Tuning a minibinder against a YueH family protein

The target is a YueH family protein from Robertmurraya, or possibly one domain of it.

Target sequence: MIFQLPIHSSEKVTDVYMNKLTSNGFIIAIPDIHWSIFLPENGTKDSHYQHILQSLMFQLFEGNAESLAKDIITLLEGQFFRR

Starting binder, 94 residues: SNVRVLIAYKNEGPPHDGLTSKDKLILVVIQDGKMEAYQILPELTVEELEVVLERLEAEAEEVKEYVGNERLIENIELQIEKVKEILEEKKAQQ

The site spans the target's strand residues Tyr17 to Asn19, Ile27 and Ser36 to Phe38, a loop from Pro31 to His34, and a helical stretch around Phe58 and Gln59. The binder meets it with three strands and its second helix, and binder Ile7 hydrogen-bonds through its backbone to target Ser36.

All structures and changes in binding described here come from computation, not experiment. Each step applies several mutations to the template, the best design so far, and is judged against it. Mutations always refer to the binder.

Step 1 combines Y9L, E12V, G13Q and M35I. Binder Tyr9 and Gly13 graze the target, Glu12 rests on target Pro40, and Met35, in the third strand, covers target Tyr17, Met18, Asn19 and Ile27. The set is expected to reduce affinity and is dropped. Val12 has no steady contact, and Ile35 keeps the packing but loses the backbone hydrogen bond to target Asn19. Branching near the backbone may suit this spot less than flexible methionine.

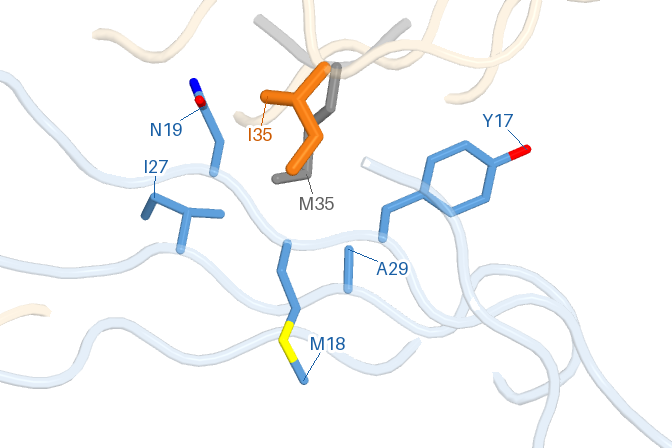
M35I beside target Tyr17, Met18, Asn19 and Ile27, with the old side chain gray, the new one orange and the target's residues blue. The close-ups each come from a single predicted structure, whose polar contacts are dashed; the text follows the consensus of the predictions, so the two can differ.

Step 2 tries E12A, K34M, L72S and I76Y. Besides Glu12, this replaces binder Lys34, which skims target Tyr17, and Leu72 and Ile76, which lie against target His34 from the second helix. These mutations are predicted to be severely damaging, and the template stays. No reliable bound arrangement emerges. Serine may be too small and polar to replace the leucine, and tyrosine may crowd the target's loop.

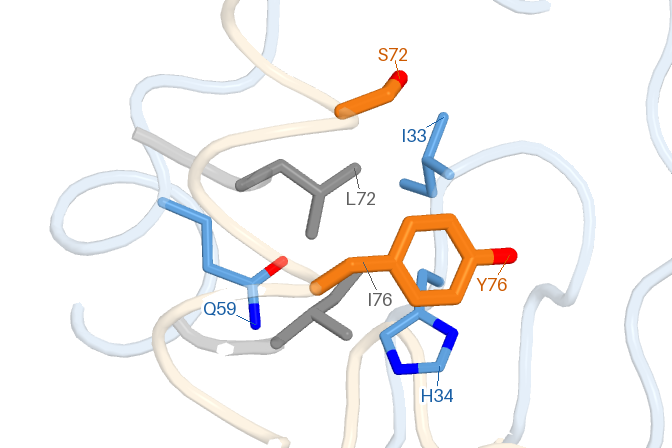
L72S and I76Y laid onto the template's pose, near target Ile33, His34 and Gln59.

Step 3 makes D17P, E62D and K82R, at a loop position and two helix positions without steady target contact. Together they are expected to enhance affinity, and the variant becomes the template. The new residues make no steady contact either, but binder Leu6 now meets target Pro31 instead of Trp35, and binder Tyr38 reaches target Asn19 and Leu21. Proline might stiffen its loop, though no single mutation can be credited.

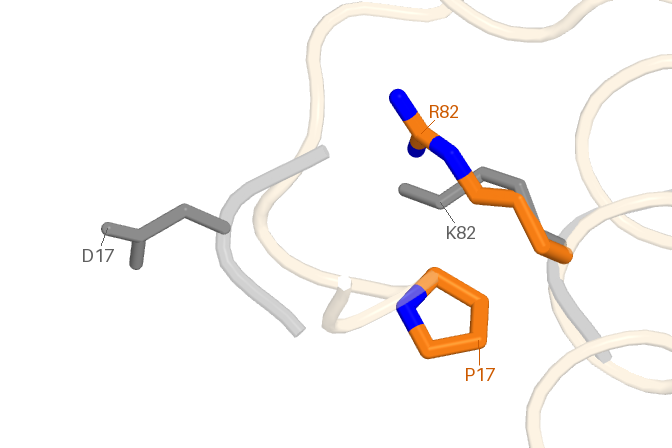
D17P and K82R, with the old binder laid onto the new pose and no target residue close enough to draw.

Step 4 introduces P14E, L41V and R55G. Only the loop residue Pro14 has a steady partner, target Phe58. The trio is predicted to stabilize the complex and is carried forward. Glu14 gives up that contact and binder Tyr38 loses its recent ones, while binder Arg4 and Glu59 each gain a hydrogen bond to target His34. An imidazole ring can both donate and accept such bonds, so the benefit may arise indirectly there.

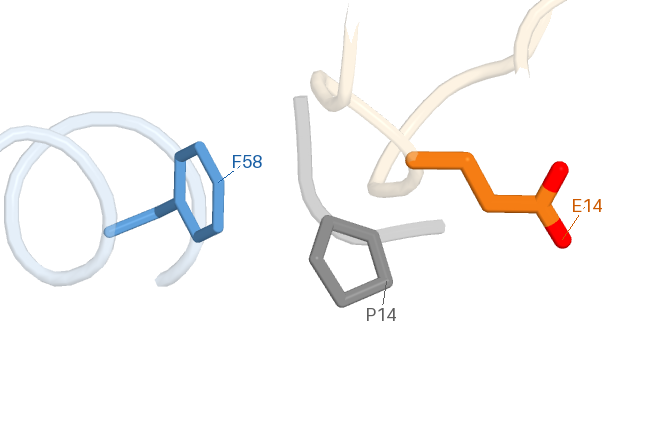
P14E near target Phe58.

In step 5 the mutations are K10I, E12K and K34P. Binder Lys10 lies on target Phe38, Glu12 now has no steady partner, and Lys34 brushes target Tyr17. A large loss of affinity is expected, so none is kept. The variant cannot be placed with confidence. Proline lacks a backbone amide hydrogen and could disrupt the third strand, just before Met35.

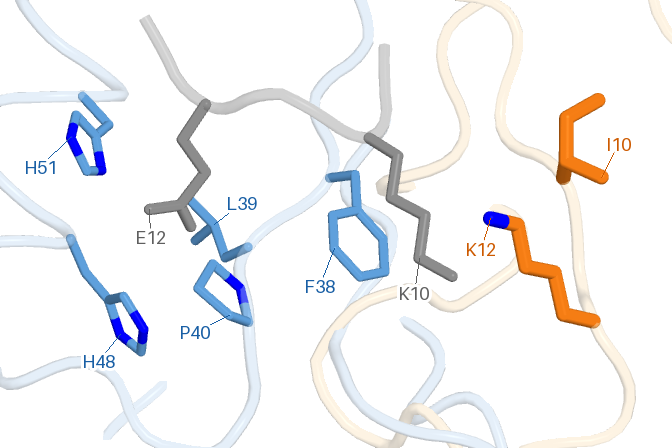
E12K and K10I laid onto the template's pose, near target Phe38, Pro40 and His51.

Step 6 brings R4M, K10L, K34N and V63E. Arg4, in the binder's first strand, packs against target Pro31 and hydrogen-bonds to its backbone and to His34. Binder Val63 also touches target His34, while Lys10 and Lys34 sit as before. The combination is predicted to destabilize the complex greatly and is discarded. Leu10 and Asn34 keep the old contacts, but Met4 loses both hydrogen bonds and Glu63 leaves the histidine. Methionine offers arginine's length without its hydrogen-bond donors, which probably contributes.

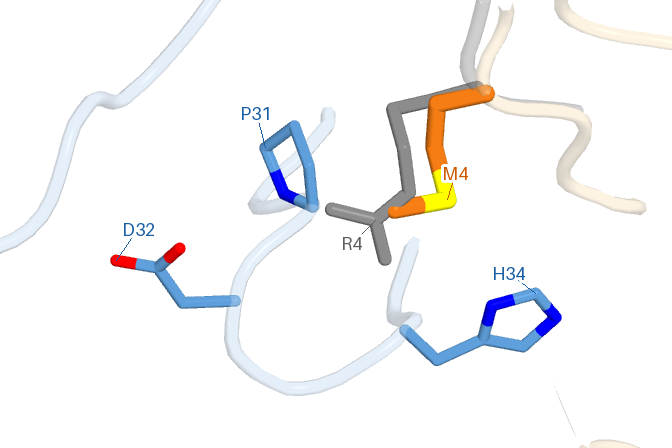
R4M beside target Pro31, Asp32 and His34.

Step 7 tests D62S, R71A and L72F. In this template, binder Asp62 hydrogen-bonds to target His34, Arg71 bonds to the backbone of target Phe58, and Leu72 sits against target His34 and Gln59. The result is predicted to be damaging, leaving the template unchanged. Ser62 loses contact, Ala71 meets only target Leu60, and Phe72 merely skims the surface. The shorter side chains probably cannot reach their former partners, and a rigid ring may fit worse than leucine.

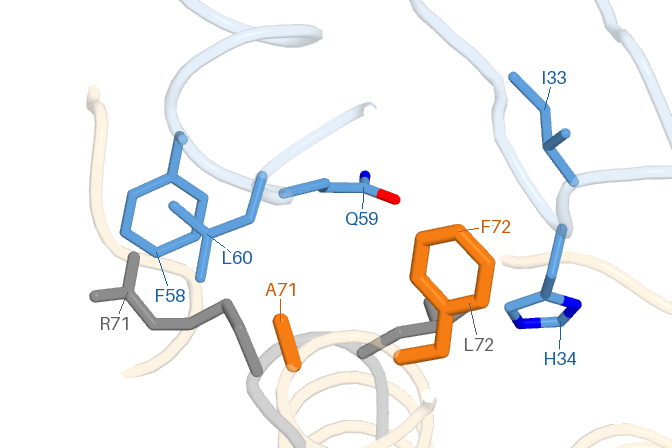
L72F and R71A near target Ile33, His34, Phe58, Gln59 and Leu60.

Step 8 applies R4E, K34F and M35Y, altering the arginine at the target's Pro31 loop, the lysine near target Tyr17 and the methionine that spans target Tyr17 to Asn19. Affinity is expected to fall sharply, and the variant is set aside. Its position on the target is uncertain. Glutamate cannot donate a hydrogen bond to a backbone carbonyl, and two neighboring aromatic rings may overfill the third strand's space.

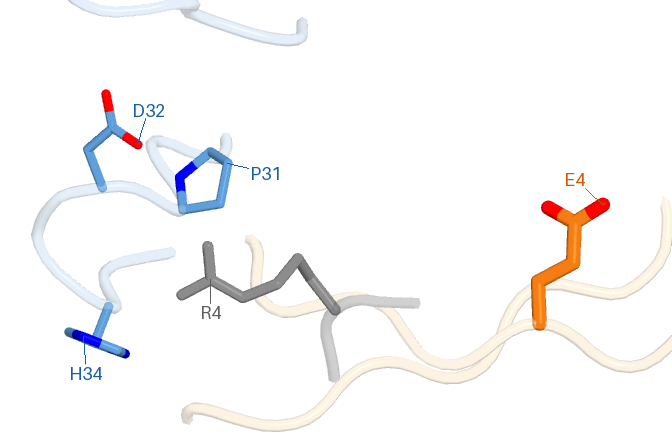
R4E laid onto the template's pose, beside target Pro31, Asp32 and His34.

Step 9 consists of L6S, G13T, I30L and G33I. Binder Leu6 lies against target His34 and Ser36, Ile30 covers target Tyr17 and Pro31, and both glycines make glancing contact. This set is predicted to be highly damaging and is not retained. The modelling finds no dependable pose. Serine would remove nonpolar surface from the first strand, and branched residues may strain loops built around glycine.

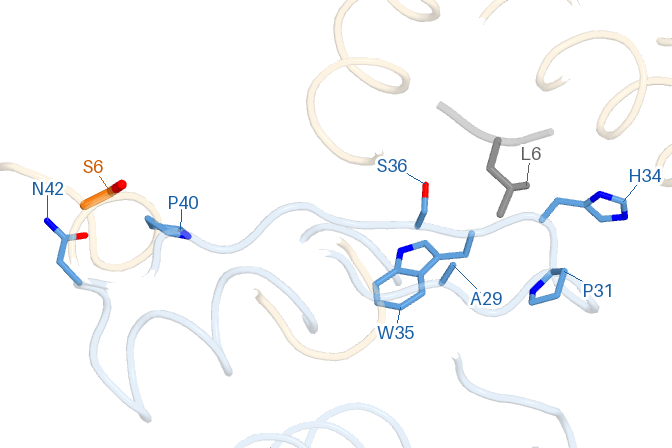
L6S laid onto the template's pose, near target Pro31, His34, Trp35 and Ser36.

Step 10 joins R4I, A8N, E12W and N75L. Arg4 holds the target's loop, binder Ala8 nestles against target Ser36 and Ile37, and Glu12 and Asn75 touch little or nothing. The mutations are expected to reduce affinity substantially, so the template stands. Leu75 reaches target Gln59, but Ile4 and Asn8 lose contact, and the backbone bond from binder Ile7 to target Ser36 disappears. The first strand seems to pull away, perhaps because asparagine needs more room than alanine.

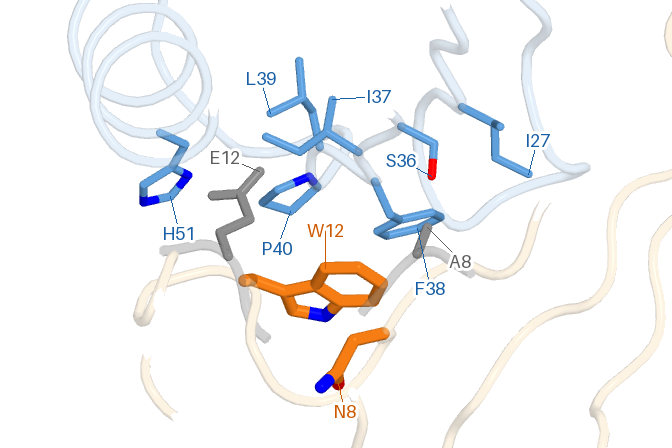
A8N and E12W near target Ser36, Ile37, Phe38, Pro40 and His51.

Step 11 makes K10Q, V28I, N75E and E81A. Binder Lys10 rests on target Phe38, Val28 in the second strand meets target Ile27, Asn75 grazes target Phe58, and Glu81 has no steady partner. The group is predicted to be advantageous and forms the new template. The contacts stay the same, so they do not explain the gain. Isoleucine's extra carbon could pack more snugly against target Ile27, but that mutation is not tested alone.

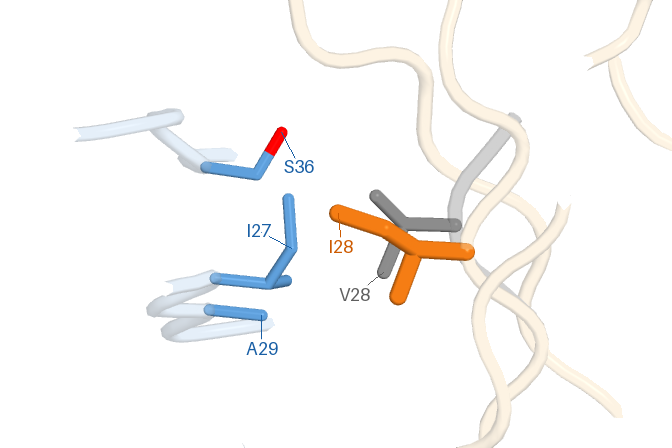
V28I beside target Ile27, Ala29 and Ser36.

Step 12 tries I7L, N11L and P15S. Binder Ile7 supplies the backbone bond to target Ser36, while in the following loop Asn11 brushes target His51 and Pro15 leans on it. The complex is predicted to be strongly destabilized, and the mutations are dropped. Leu7 keeps the bond, but both loop positions lose the histidine. Serine may loosen the loop, and leucine generally favors strands less than isoleucine does.

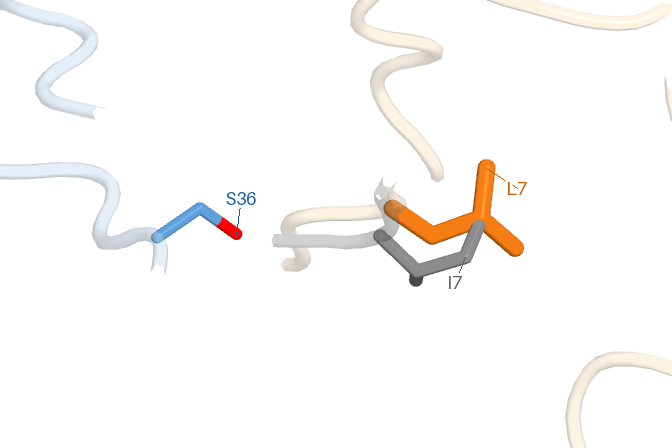
I7L beside target Ser36.

Step 13 combines A37E, D62K and E75R. All three old residues touch the target lightly: Ala37 at Leu21 and Ile27, Asp62 at His34, and Glu75 at Phe58. Affinity is expected to decline, so the template is retained. Glu37 gains a hydrogen bond to target Asn19 and Arg75 gains one to target Gln59. However, binder Arg4 loses its bond to target His34, and binder Asn69 its bond to the backbone of target Gln59. The new bonds apparently fail to repay those losses.

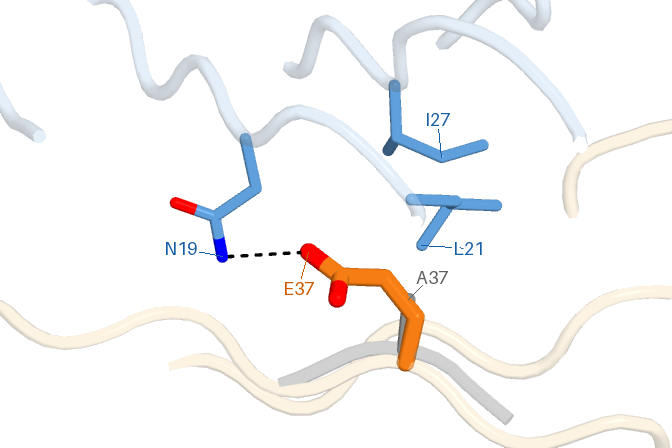
A37E beside target Asn19, Leu21 and Ile27.

Step 14 introduces A8E, A37R and L72F. Binder Ala8 touches target Ile37, Ala37 sits near target Leu21 and Ile27, and Leu72 contacts target His34 and Gln59. The changes are predicted to be very damaging and go no further. No trustworthy complex is obtained. Putting long, charged side chains against nonpolar residues probably costs both space and hydration.

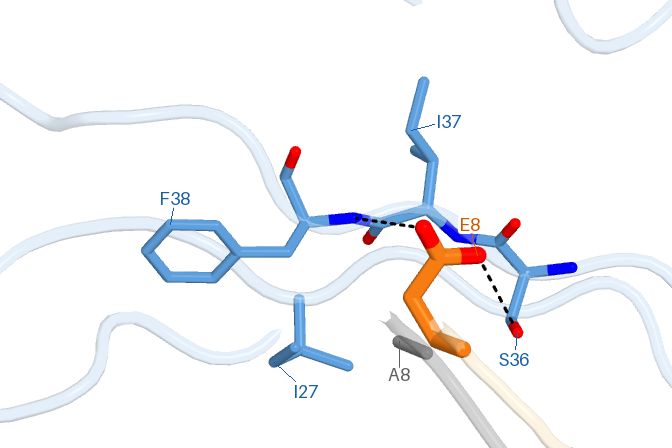
A8E laid onto the template's pose, near target Ile27, Ser36, Ile37 and Phe38.

Step 15 uses R4Q, M35L and E59A. Binder Arg4 and Glu59 both hydrogen-bond to target His34, and Met35 lies across target Tyr17 to Asn19. A steep reduction in affinity is expected, and the template holds. Gln4 keeps only its packing on target Pro31, Ala59 makes no steady contact, and binder Leu72 loses its partners. Leu35 retains the backbone bond but misses target Met18. Releasing the histidine is a plausible cause.

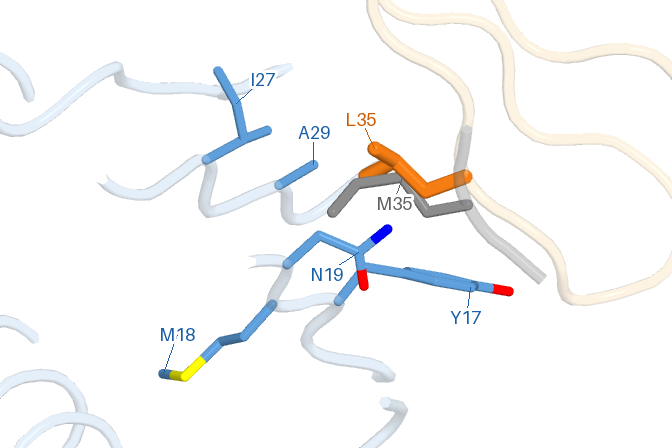
M35L beside target Tyr17, Met18, Asn19 and Ile27.

Step 16 applies A8G, I26S, K34R and A37L. Binder Ile26, in the second strand, covers target Leu21, Ile27 and Phe38, with Ala37 at the edge of that patch. Ala8 meets target Ile37, and Lys34 skims target Tyr17. The set is predicted to destabilize the complex markedly and is rejected. Leu37 now covers the patch, but Ser26 and Gly8 hardly touch the target, and binder Leu6 loses target His34 and Ser36. Hydrophobic bulk added nearby seems unable to offset the lost packing.

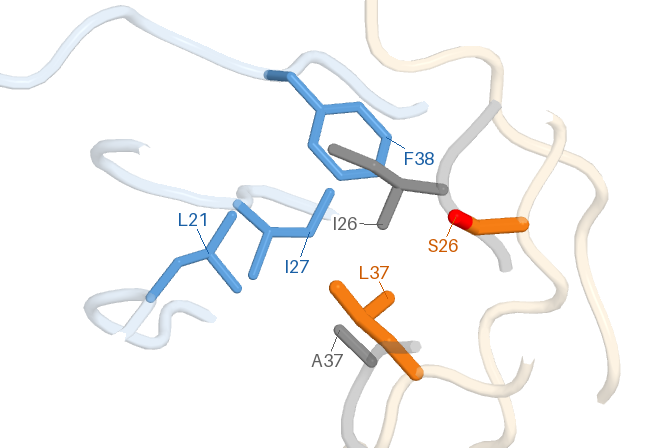
A37L and I26S beside target Leu21, Ile27 and Phe38.

Step 17 tests R4E, I26V and E59G, changing both hydrogen-bond partners of target His34 and the isoleucine on the target's nonpolar patch. These mutations are expected to reduce affinity greatly and are not adopted. The binding arrangement is left unresolved. Losing arginine's donors and glutamate's carboxylate may matter more than trimming one carbon at position 26, but the effects cannot be separated.

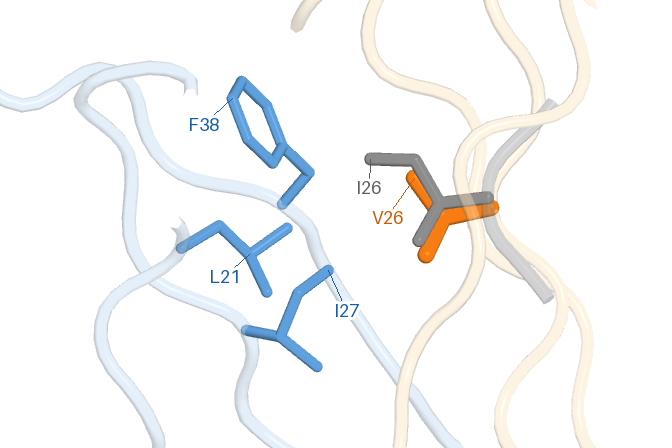
I26V laid onto the template's pose, beside target Leu21, Ile27 and Phe38.

The best design is the template from step 11, which also carries the mutations of steps 3 and 4. It is expected to have much higher affinity than the starting binder, and its interface is modelled with confidence.

Final sequence: SNVRVLIAYQNEGEPHPGLTSKDKLILIVIQDGKMEAYQIVPELTVEELEVVLEGLEAEAEDVKEYVGNERLIEEIELQIARVKEILEEKKAQQ

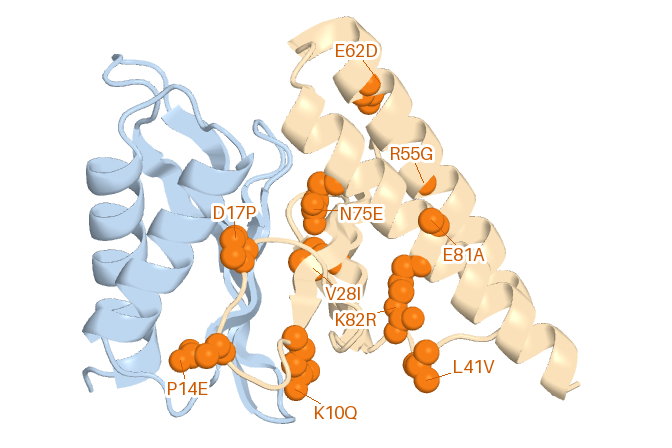
The whole final complex, with the target pale blue, the binder pale orange and side chains that differ from the start as orange spheres.

The predictions favor a binder that combines hydrogen bonds to the target's loop with nonpolar packing on its strands. Binder Arg4 provides donors for the backbone of target Pro31 and for His34, which is also met by the carboxylate of binder Glu59 and by Leu6, Val63 and Leu72. Aliphatic residues at binder positions 26, 28 and 30 cover target Leu21, Ile27, Phe38, Tyr17 and Pro31. Ile7 and the flexible Met35 make backbone bonds to target Ser36 and Asn19, with a small alanine at position 8. Binder Asn69 and Arg71 bond to the target's backbone at Gln59 and Phe58.

The predictions argue against replacing Arg4 or Met35, shrinking Ile26, changing Ala8 or Leu72, or enlarging Ala37. Every variant that alters Lys34 also fares poorly, although its light contact does not explain why. Since mutations always come in groups, these preferences are inferences. The predicted gains come from sets that leave the central contacts intact and change mostly peripheral positions.